Student: The target is gluconate 5-dehydrogenase from Pseudomonadota, with this sequence: MAPRNRGKIVSIGSVMSKLGRPTIVPYTATKGAVALMTQGLAAELGKHNIQVNAIGPGYIVTELNKALIADETFSNWVKSRTPAGRWGETSELIGAAIFLSSEASDYVSGHLLMVDGGLTSVV

The starting design is a 64-residue minibinder: MTIIFEPPDMPPEVRRAVYRLLEEFLQDELPDGEYEIETDSPDYVVRAVKEGDVLTIRIPRRNQ

Modelled complex:
């Protein structure tokens, strides 16, 4: 038997479910937990040729958070905080997920890849 | 949410199927269960299992 000794694990923060609450603290806490789990699992599973990475989404337009998007005060705050000046789309996460799940990322492990329009890169 | 892939070569003809699956999963619109999704290639099928927040994806060659 030739068991497969390869794998990719990609964790994605639940930004869309957390955007139902108008606070930044749950997003920050979730990002921290995902990053720590990603590092620990990457260290543990590397000997099995399994890469473990995560995607940290910014503020993403979804059907579930339409009310937040329509809230003009909150949406203006999102746009002012985000260097891209806009909400992201779900489709803008998929490229990162495909990259982290493919052979193109075989030497990438333990990484939290921000897909956030620059949100976490500024003060 | 966690996505687990077997590490396939991901040829262009399977990307549309994977894209749609990921979009539903990310929007929390994918019910738990098992999925077999046709691709643009007769050589590949996308198989997925969703269990809560974990999505496991395999891209086996058809008839293997």
């Amino acid at each position: 038997m030739a068991p497969r000794n390869r794998g990719k694990i990609v964790s994605i923060g639940s930004v869309m479910s957390k955007l139902g609450r108008p606070t930044i603290v749950p997003y920050t806490a979730t990002k921290g937990a995902v990053a720590l789990m990603t590092q620990g699992l990457a260290a543990e599973l590397g000997k099995h040729n399994i890469q473990v990475n995560a995607i940290g989404p910014g503020y993403i337009v979804t059907e579930l958070n339409k009310a937040l998007i329509a809230d003009e005060t909150f949406s203006n705050w999102v746009k002012s905080r985000t260097p891209a000046g806009r909400w992201g789309e779900t489709s803008e996460l998929i490229g990162a997920a495909i990259f982290l799940s493919s052979e193109a990322s075989d030497y990438v492990s333990g990484h939290l890849l921000m897909v956030d329009g620059g949100l976490t890169s500024v003060v | 949410m966690t996505i687990i892939f077997e590490p396939p070569d991901m040829p262009p003809e399977v990307r549309r199927a994977v894209y749609r699956l990921l979009e539903e999963f990310l929007q929390d619109e994918l019910p738990d269960g098992e999925y077999e999704i046709e691709t643009d290639s007769p050589d590949y099928v996308v198989r997925a299992v969703k269990e809560g927040d974990v999505l496991t994806i395999r891209i086996p060659r058809r008839n293997q």

How does it sit on the target?

Tutor: All the structures and binding outcomes here are computed, not measured. The binder's first strand pairs with a target strand, with backbone hydrogen bonds from binder Met1, Ile3 and Phe5 to target Ile12, Val10 and Lys8, respectively. Binder Phe5 also rests against target Ser101, and Met10, in the following binder loop, against target Ile98.

The binder's first helix lies along a target helix. Binder Tyr19, Leu22 and Glu23 gather around target Ile94, binder Leu26 meets target Ile12, Thr90 and Leu93, and binder Gln27 also touches Thr90.

Student: Is binding preserved, improved, or reduced following M1L/P7V?

Tutor: It is predicted to be preserved, and the starting design remains the incumbent, our best so far. Binder Leu1 keeps the hydrogen bond to target Ile12, which uses only backbone atoms. In the loop, binder Val7 grazes target Arg6 just as proline does. Binder Gln27 picks up a hydrogen bond to target Thr90, with no clear overall benefit.

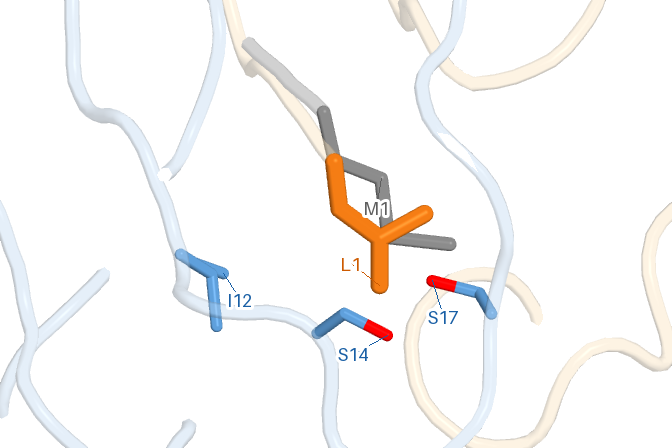
M1L near target Ile12, Ser14 and Ser17, with the old side chain gray, the new one orange and target residues blue. Each close-up shows one of several predicted models, with close polar atoms joined by dashes; only those that persist from model to model count as bonds in the text.

Student: Does D9N/Q27N cost us anything in binding?

Tutor: No, it gains predicted binding and becomes the incumbent. On the binder helix, the shorter Asn27 stays against target Thr90 and adds a hydrogen bond to it. In the loop, binder Asn9 brushes target Glu103, where Asp9 has no steady partner. Removing a negative charge near that glutamate may help, as may the hydrogen bond, but neither substitution is tested alone.

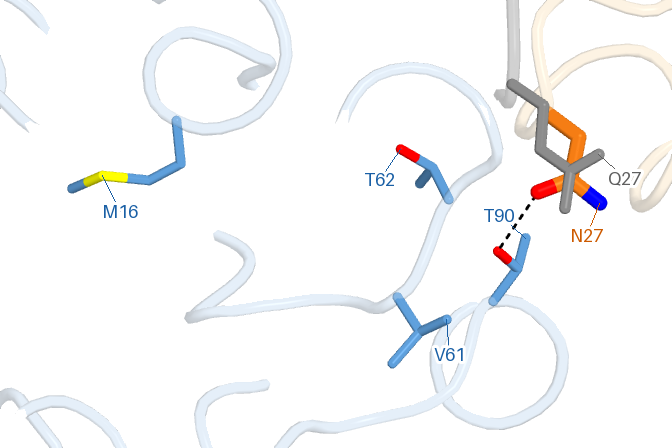
Q27N with target Thr90, Met16, Val61 and Thr62.

Student: What happens to affinity when T2V/P8W is introduced?

Tutor: Predicted affinity falls sharply, and the variant cannot be placed reliably on the target. In the incumbent, binder Thr2 only skims the target strand, while Pro8 in the binder loop nestles against target Arg6, Lys8 and Ser102. Tryptophan may be too bulky there, though the valine could share the blame.

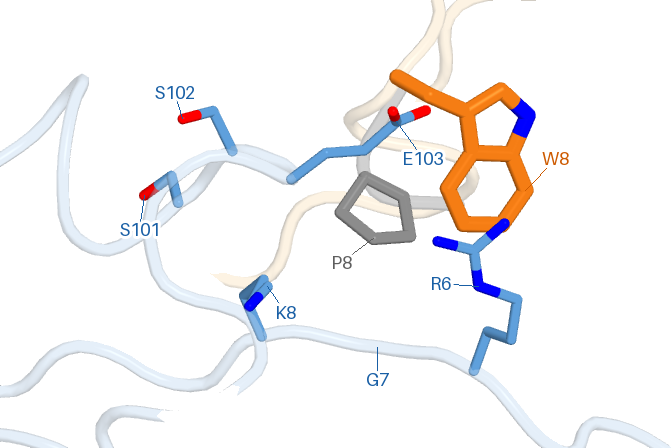
P8W, with the variant laid onto the earlier design's pose, near target Arg6, Lys8 and Ser102.

Student: Tell me whether the Y19F/N27L variant gains or loses affinity.

Tutor: It is predicted to lose a great deal, and no dependable complex emerges. Both substitutions strip polar groups from the binder helix: the hydroxyl of Tyr19, a residue lying against target Ile94, and the amide of Asn27, which hydrogen-bonds to target Thr90. Losing that bond is a plausible cause, but it is not isolated.

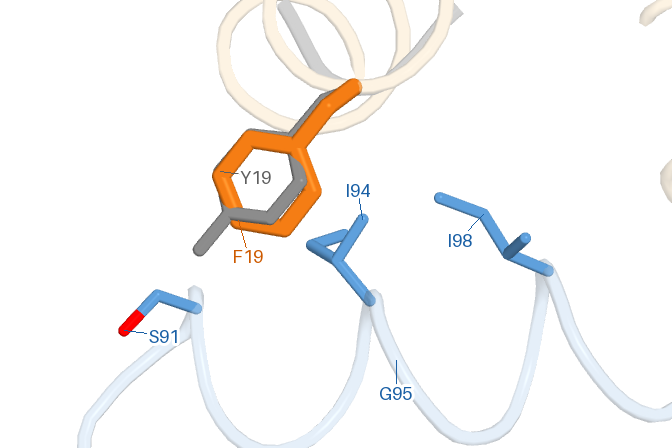
Y19F with target Ser91, Ile94 and Ile98.

Student: Does E6D/N9Y leave binding preserved, improved, or reduced?

Tutor: Reduced, in the prediction. Asp6 on the binder strand grazes target Arg6 as glutamate does, while binder Tyr9 gives up asparagine's faint contact with target Glu103. Neighboring binder Pro8 trades target Ser102 for Gly7, which suggests the loop settles less favorably.

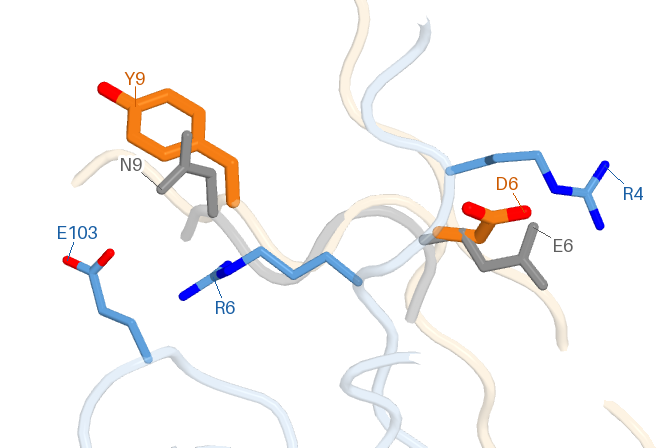
E6D/N9Y with target Arg4, Arg6 and Glu103.

Student: Is there a cost in binding with L22M/E23Q?

Tutor: Yes, modelled binding drops. On the binder helix, Met22 keeps leucine's contact with target Ile94 and also reaches target Ala97, but Gln23 has only a glancing contact with Ile94, where glutamate sits snugly. That loosening, the lost charge or methionine's greater flexibility could each contribute.

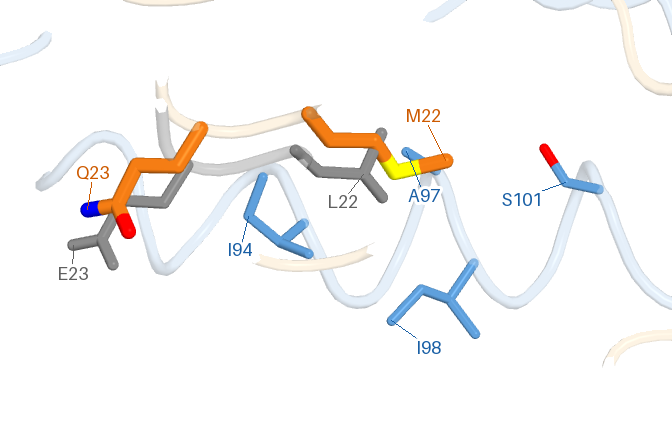
L22M/E23Q with target Ile94, Ala97 and Ile98.

Student: What does introducing E6R/L26A do to affinity?

Tutor: Computed affinity falls steeply, with no trustworthy placement of the binder. In the incumbent, binder Leu26 fits against target Ile12 and Thr90, and alanine is probably too short to span them. E6R also puts a positive charge near target Arg6, so either substitution could hurt.

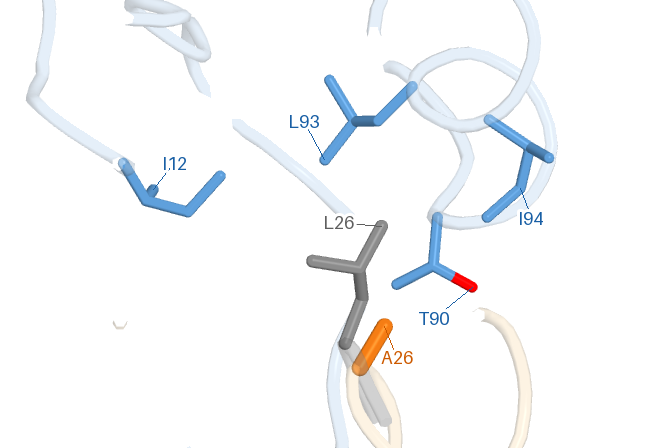
L26A with target Ile12, Thr90, Leu93 and Ile94.

Student: Does the L26Y variant gain or lose affinity?

Tutor: It loses predicted affinity. Binder Tyr26 still touches target Ile12, but exchanges target Thr90 for Leu93. Next door, binder Asn27 loses both its packing and its hydrogen bond with Thr90. The larger ring seems to disturb how this end of the helix sits.

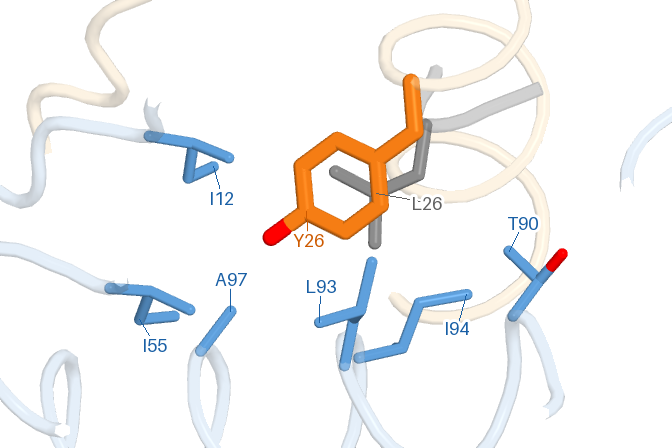
L26Y with target Ile12, Thr90 and Leu93.

Student: After E23W/L26H, is binding preserved, improved, or reduced?

Tutor: Greatly reduced, by prediction, and the bound arrangement becomes uncertain. A bulky tryptophan replaces binder Glu23 beside target Ile94, and a polar histidine replaces binder Leu26 against target Ile12 and Thr90. This fits a preference for leucine's size and nonpolar shape at position 26, although tryptophan may do harm too.

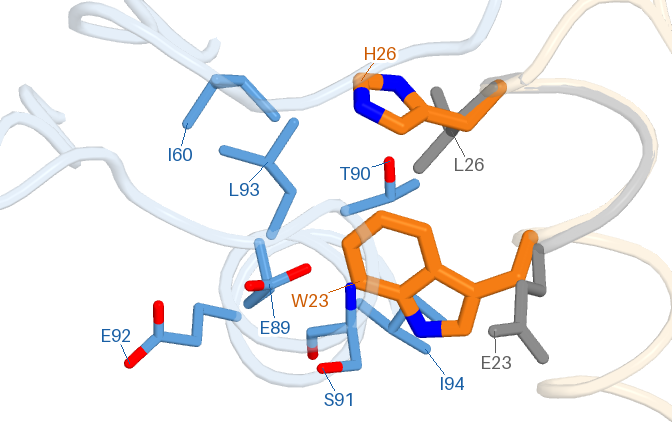
E23W/L26H, with the variant laid onto the earlier design's pose, near target Thr90, Leu93 and Ile94.

Student: Does E23V cost us any binding?

Tutor: Yes, the predicted loss is large. Binder Val23 still sits against target Ile94, as glutamate does. Elsewhere, binder Arg15 gains contact with target Ile98, and binder Pro8 leaves target Ser102. These contacts do not explain so large a drop. Perhaps the acidic group matters, since every replacement so far removes it.

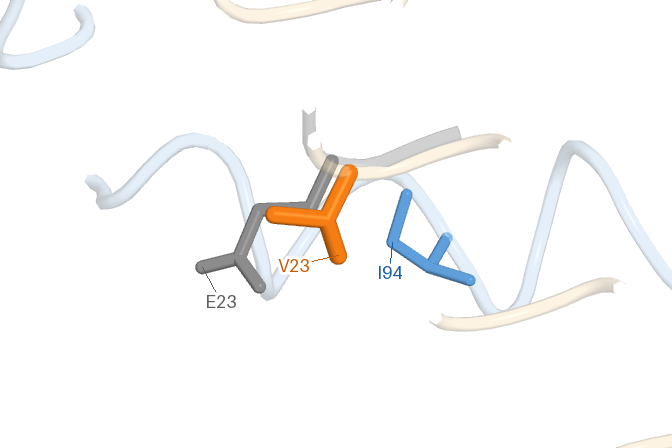
E23V beside target Ile94.

Student: What happens to affinity with P8H/M10Y in the binder?

Tutor: Modelled affinity falls. Binder Tyr10 keeps methionine's contact with target Ile98 and adds target Ser101 and Ser102, and binder Phe5 and Pro7 gain contacts too. But binder His8 merely skims the target, giving up proline's fit against target Arg6, Lys8 and Ser102, and binder Glu23 comes away from target Ile94. The larger loop residues may gain packing at the expense of a better fit elsewhere.

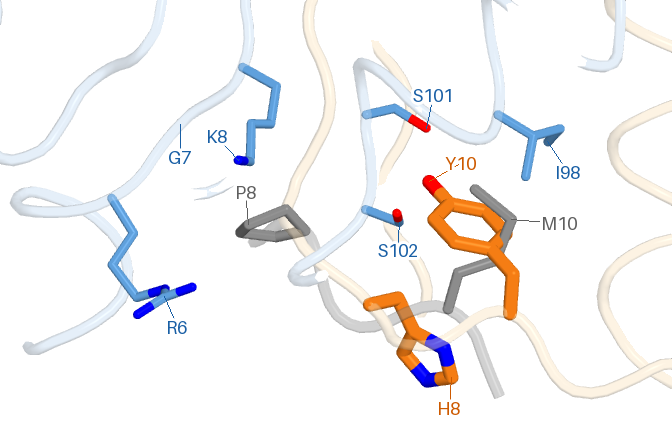
P8H/M10Y with target Arg6, Lys8, Ile98, Ser101 and Ser102.

Student: Tell me whether M1F/L22Q gains or loses affinity.

Tutor: It loses heavily in the prediction, leaving no reliable complex to inspect. Phenylalanine could in principle keep binder Met1's backbone bond to target Ile12. Glutamine, however, puts a polar amide where binder Leu22 meets the nonpolar target Ile94. That is a reasonable suspect, though the pair cannot be separated here.

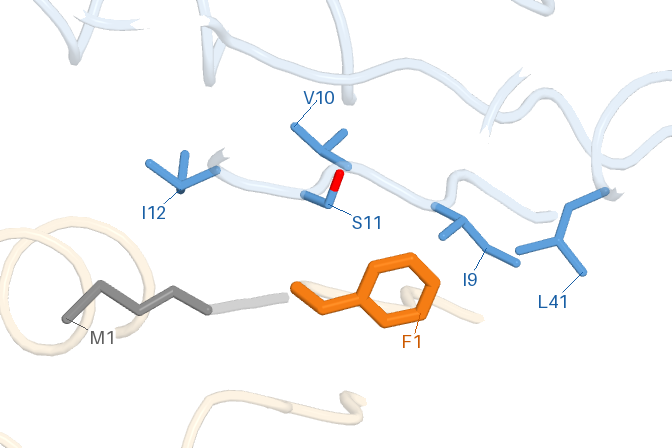
M1F with target Val10, Ser11, Ile12 and Leu41.

Student: Is binding preserved, improved, or reduced by L22M alone?

Tutor: Predicted binding is reduced. Binder Met22 lies against target Ala97 instead of Ile94. In the loop, binder Asn9 closes on target Glu103, while binder Pro8 loses target Ser102. Being hydrophobic is apparently not enough at position 22, and leucine's branched shape may suit Ile94 better.

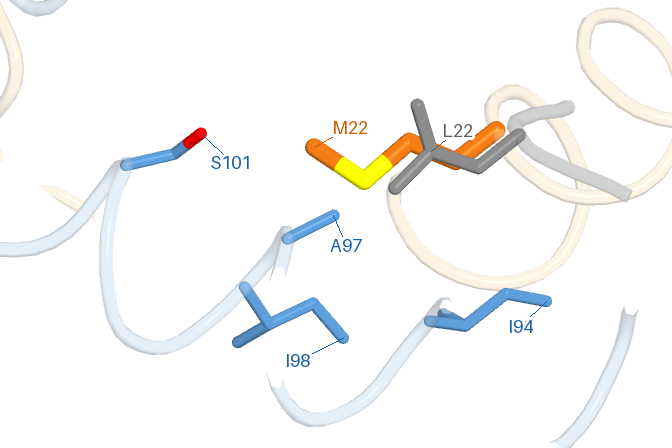
L22M with target Ile94, Ala97 and Ile98.

Student: Do we give up any binding with F5A/P8S?

Tutor: No, predicted binding improves, and this variant is the new incumbent. Binder Ala5 keeps the backbone bond to target Lys8 and the contact with target Ser101, but sheds phenylalanine's packing against Lys8. Binder Ser8 only brushes target Arg6 and Glu103, in place of proline's closer fit, while binder Arg15 gains target Ile98. The contacts do not readily explain the gain. Smaller residues may let the strand and loop settle better, but neither substitution can take sole credit.

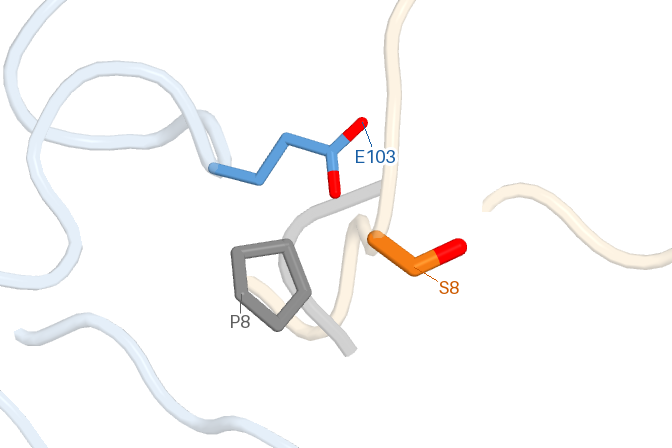
P8S, with the old binder laid onto the new pose, near target Glu103.

Student: How does affinity respond when A5G/E6D is introduced?

Tutor: Expected affinity falls a long way, and the binder sits differently. Binder Gly5 loses alanine's backbone bond to target Lys8 and its contact with target Ser101. Binder Asp6 loses glutamate's light contacts with target Met1 and Arg6. Glycine may make the strand too flexible to pair, although E6D also appears in an earlier weaker variant.

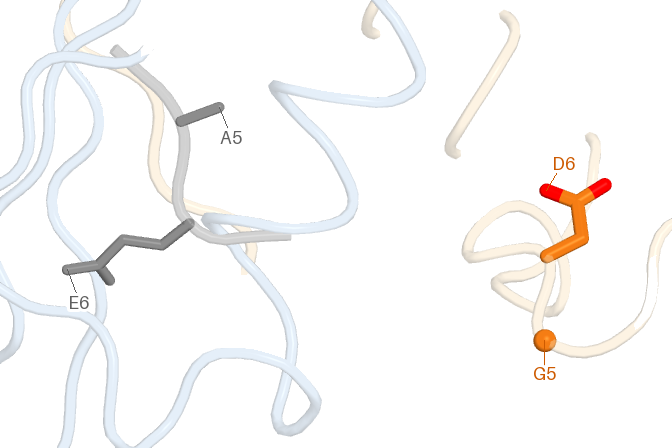
A5G/E6D, with the old binder laid onto the new pose and no target residue close enough to be drawn.

Student: Is affinity gained or lost in the Y19F/L22Q variant?

Tutor: Lost, according to the prediction. Binder position 19 still touches target Ile94 and Ile98, and binder position 22 still touches Ile94, so the contacts offer no explanation. Burying glutamine's amide against isoleucine may be costly, or the tyrosine hydroxyl may matter.

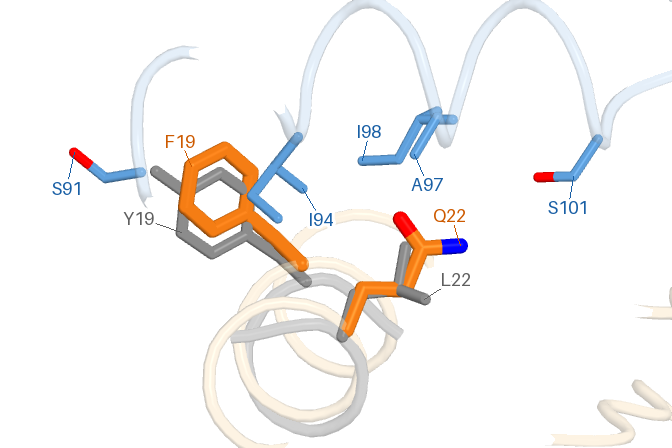
Y19F/L22Q with target Ile94, Ala97 and Ile98.

Student: Following P7G, is binding preserved, improved, or reduced?

Tutor: It is predicted to improve, making this the incumbent. Binder Pro7 only grazes the target, whereas Gly7 forms a backbone hydrogen bond with target Arg6. Binder Met10 also gains a backbone hydrogen bond to target Glu103, though binder Arg15 leaves target Ile98. Unlike proline, glycine has a backbone NH. So does valine, which brings no gain in M1L/P7V, so glycine's freedom to turn, or the since-altered loop, probably matters too.

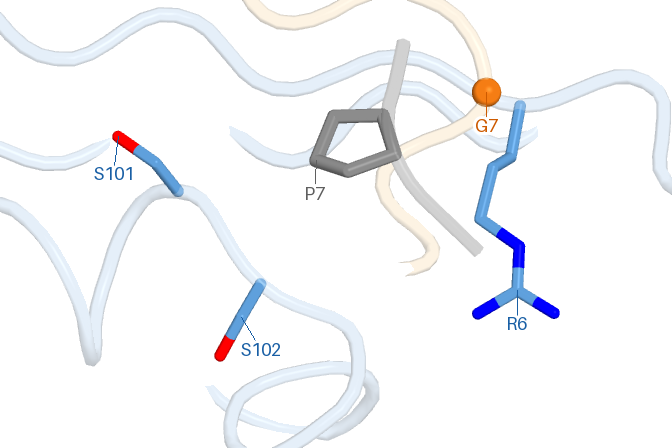
P7G with target Arg6, Ser101 and Ser102.

Student: Does V18I/E23D cost anything in binding?

Tutor: No, predicted binding holds about level, and the incumbent stays. On the binder helix, Ile18 skims target Ile98 as valine does, and Asp23 keeps glutamate's contact with target Ile94. Binder Arg15 and Leu26 gain target Ile98 and Leu93, respectively, while binder Leu22 loses target Ala97. Tolerance of aspartate supports the idea that position 23 prefers an acid.

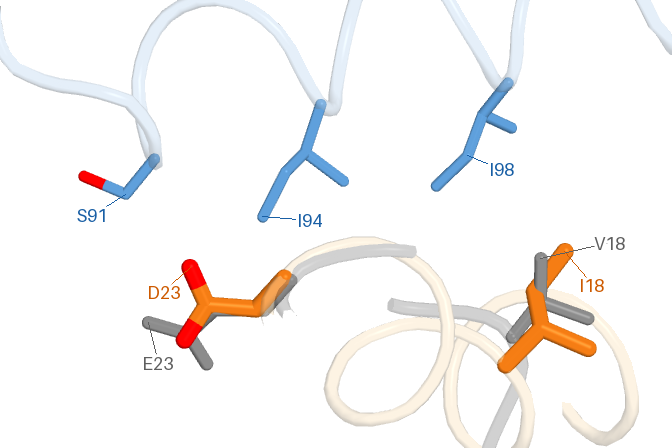
V18I/E23D with target Ser91, Ile94 and Ile98.

Student: Which design is best overall?

Tutor: The one carrying F5A/P7G/P8S/D9N/Q27N. Its predicted binding is far better than the starting design's, and its interface is modelled with confidence. Its sequence is: MTIIAEGSNMPPEVRRAVYRLLEEFLNDELPDGEYEIETDSPDYVVRAVKEGDVLTIRIPRRNQ

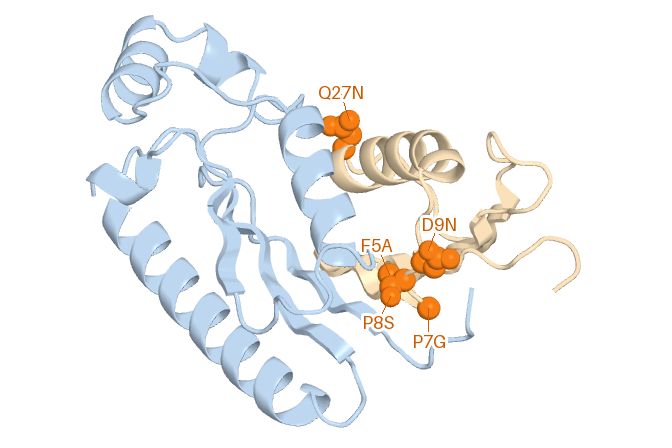
The whole final complex, with the target pale blue, the binder pale orange and the side chains that differ from the start as orange spheres.

Student: So what does this target want from a binder?

Tutor: The predictions favor a paired strand, a compact loop and a closely fitted helix. Binder positions 1, 3 and 5 hydrogen-bond through their backbones to target Ile12, Val10 and Lys8, and alanine is enough at 5. Binder Gly7 extends that pairing to target Arg6. In the favored loop, a small Ser8 and a neutral Asn9 lead into Met10. Binder Ser8 and Met10 both touch target Ser102 and make backbone hydrogen bonds with target Glu103.

On the binder helix, the predictions favor Tyr19 and Leu22 over the target's hydrophobic patch of Ile94, Ala97 and Ile98, with an acidic residue at 23 alongside. They also favor binder Leu26 and a hydrogen-bonding Asn27 against target Thr90.

Single substitutions argue against methionine at binder position 22, valine at 23 and tyrosine at 26. Paired substitutions argue, less firmly, against glycine at 5, bulky rings at 8 to 10, glutamine at 22, a small or polar residue at 26, and removing the polar groups at 19 and 27.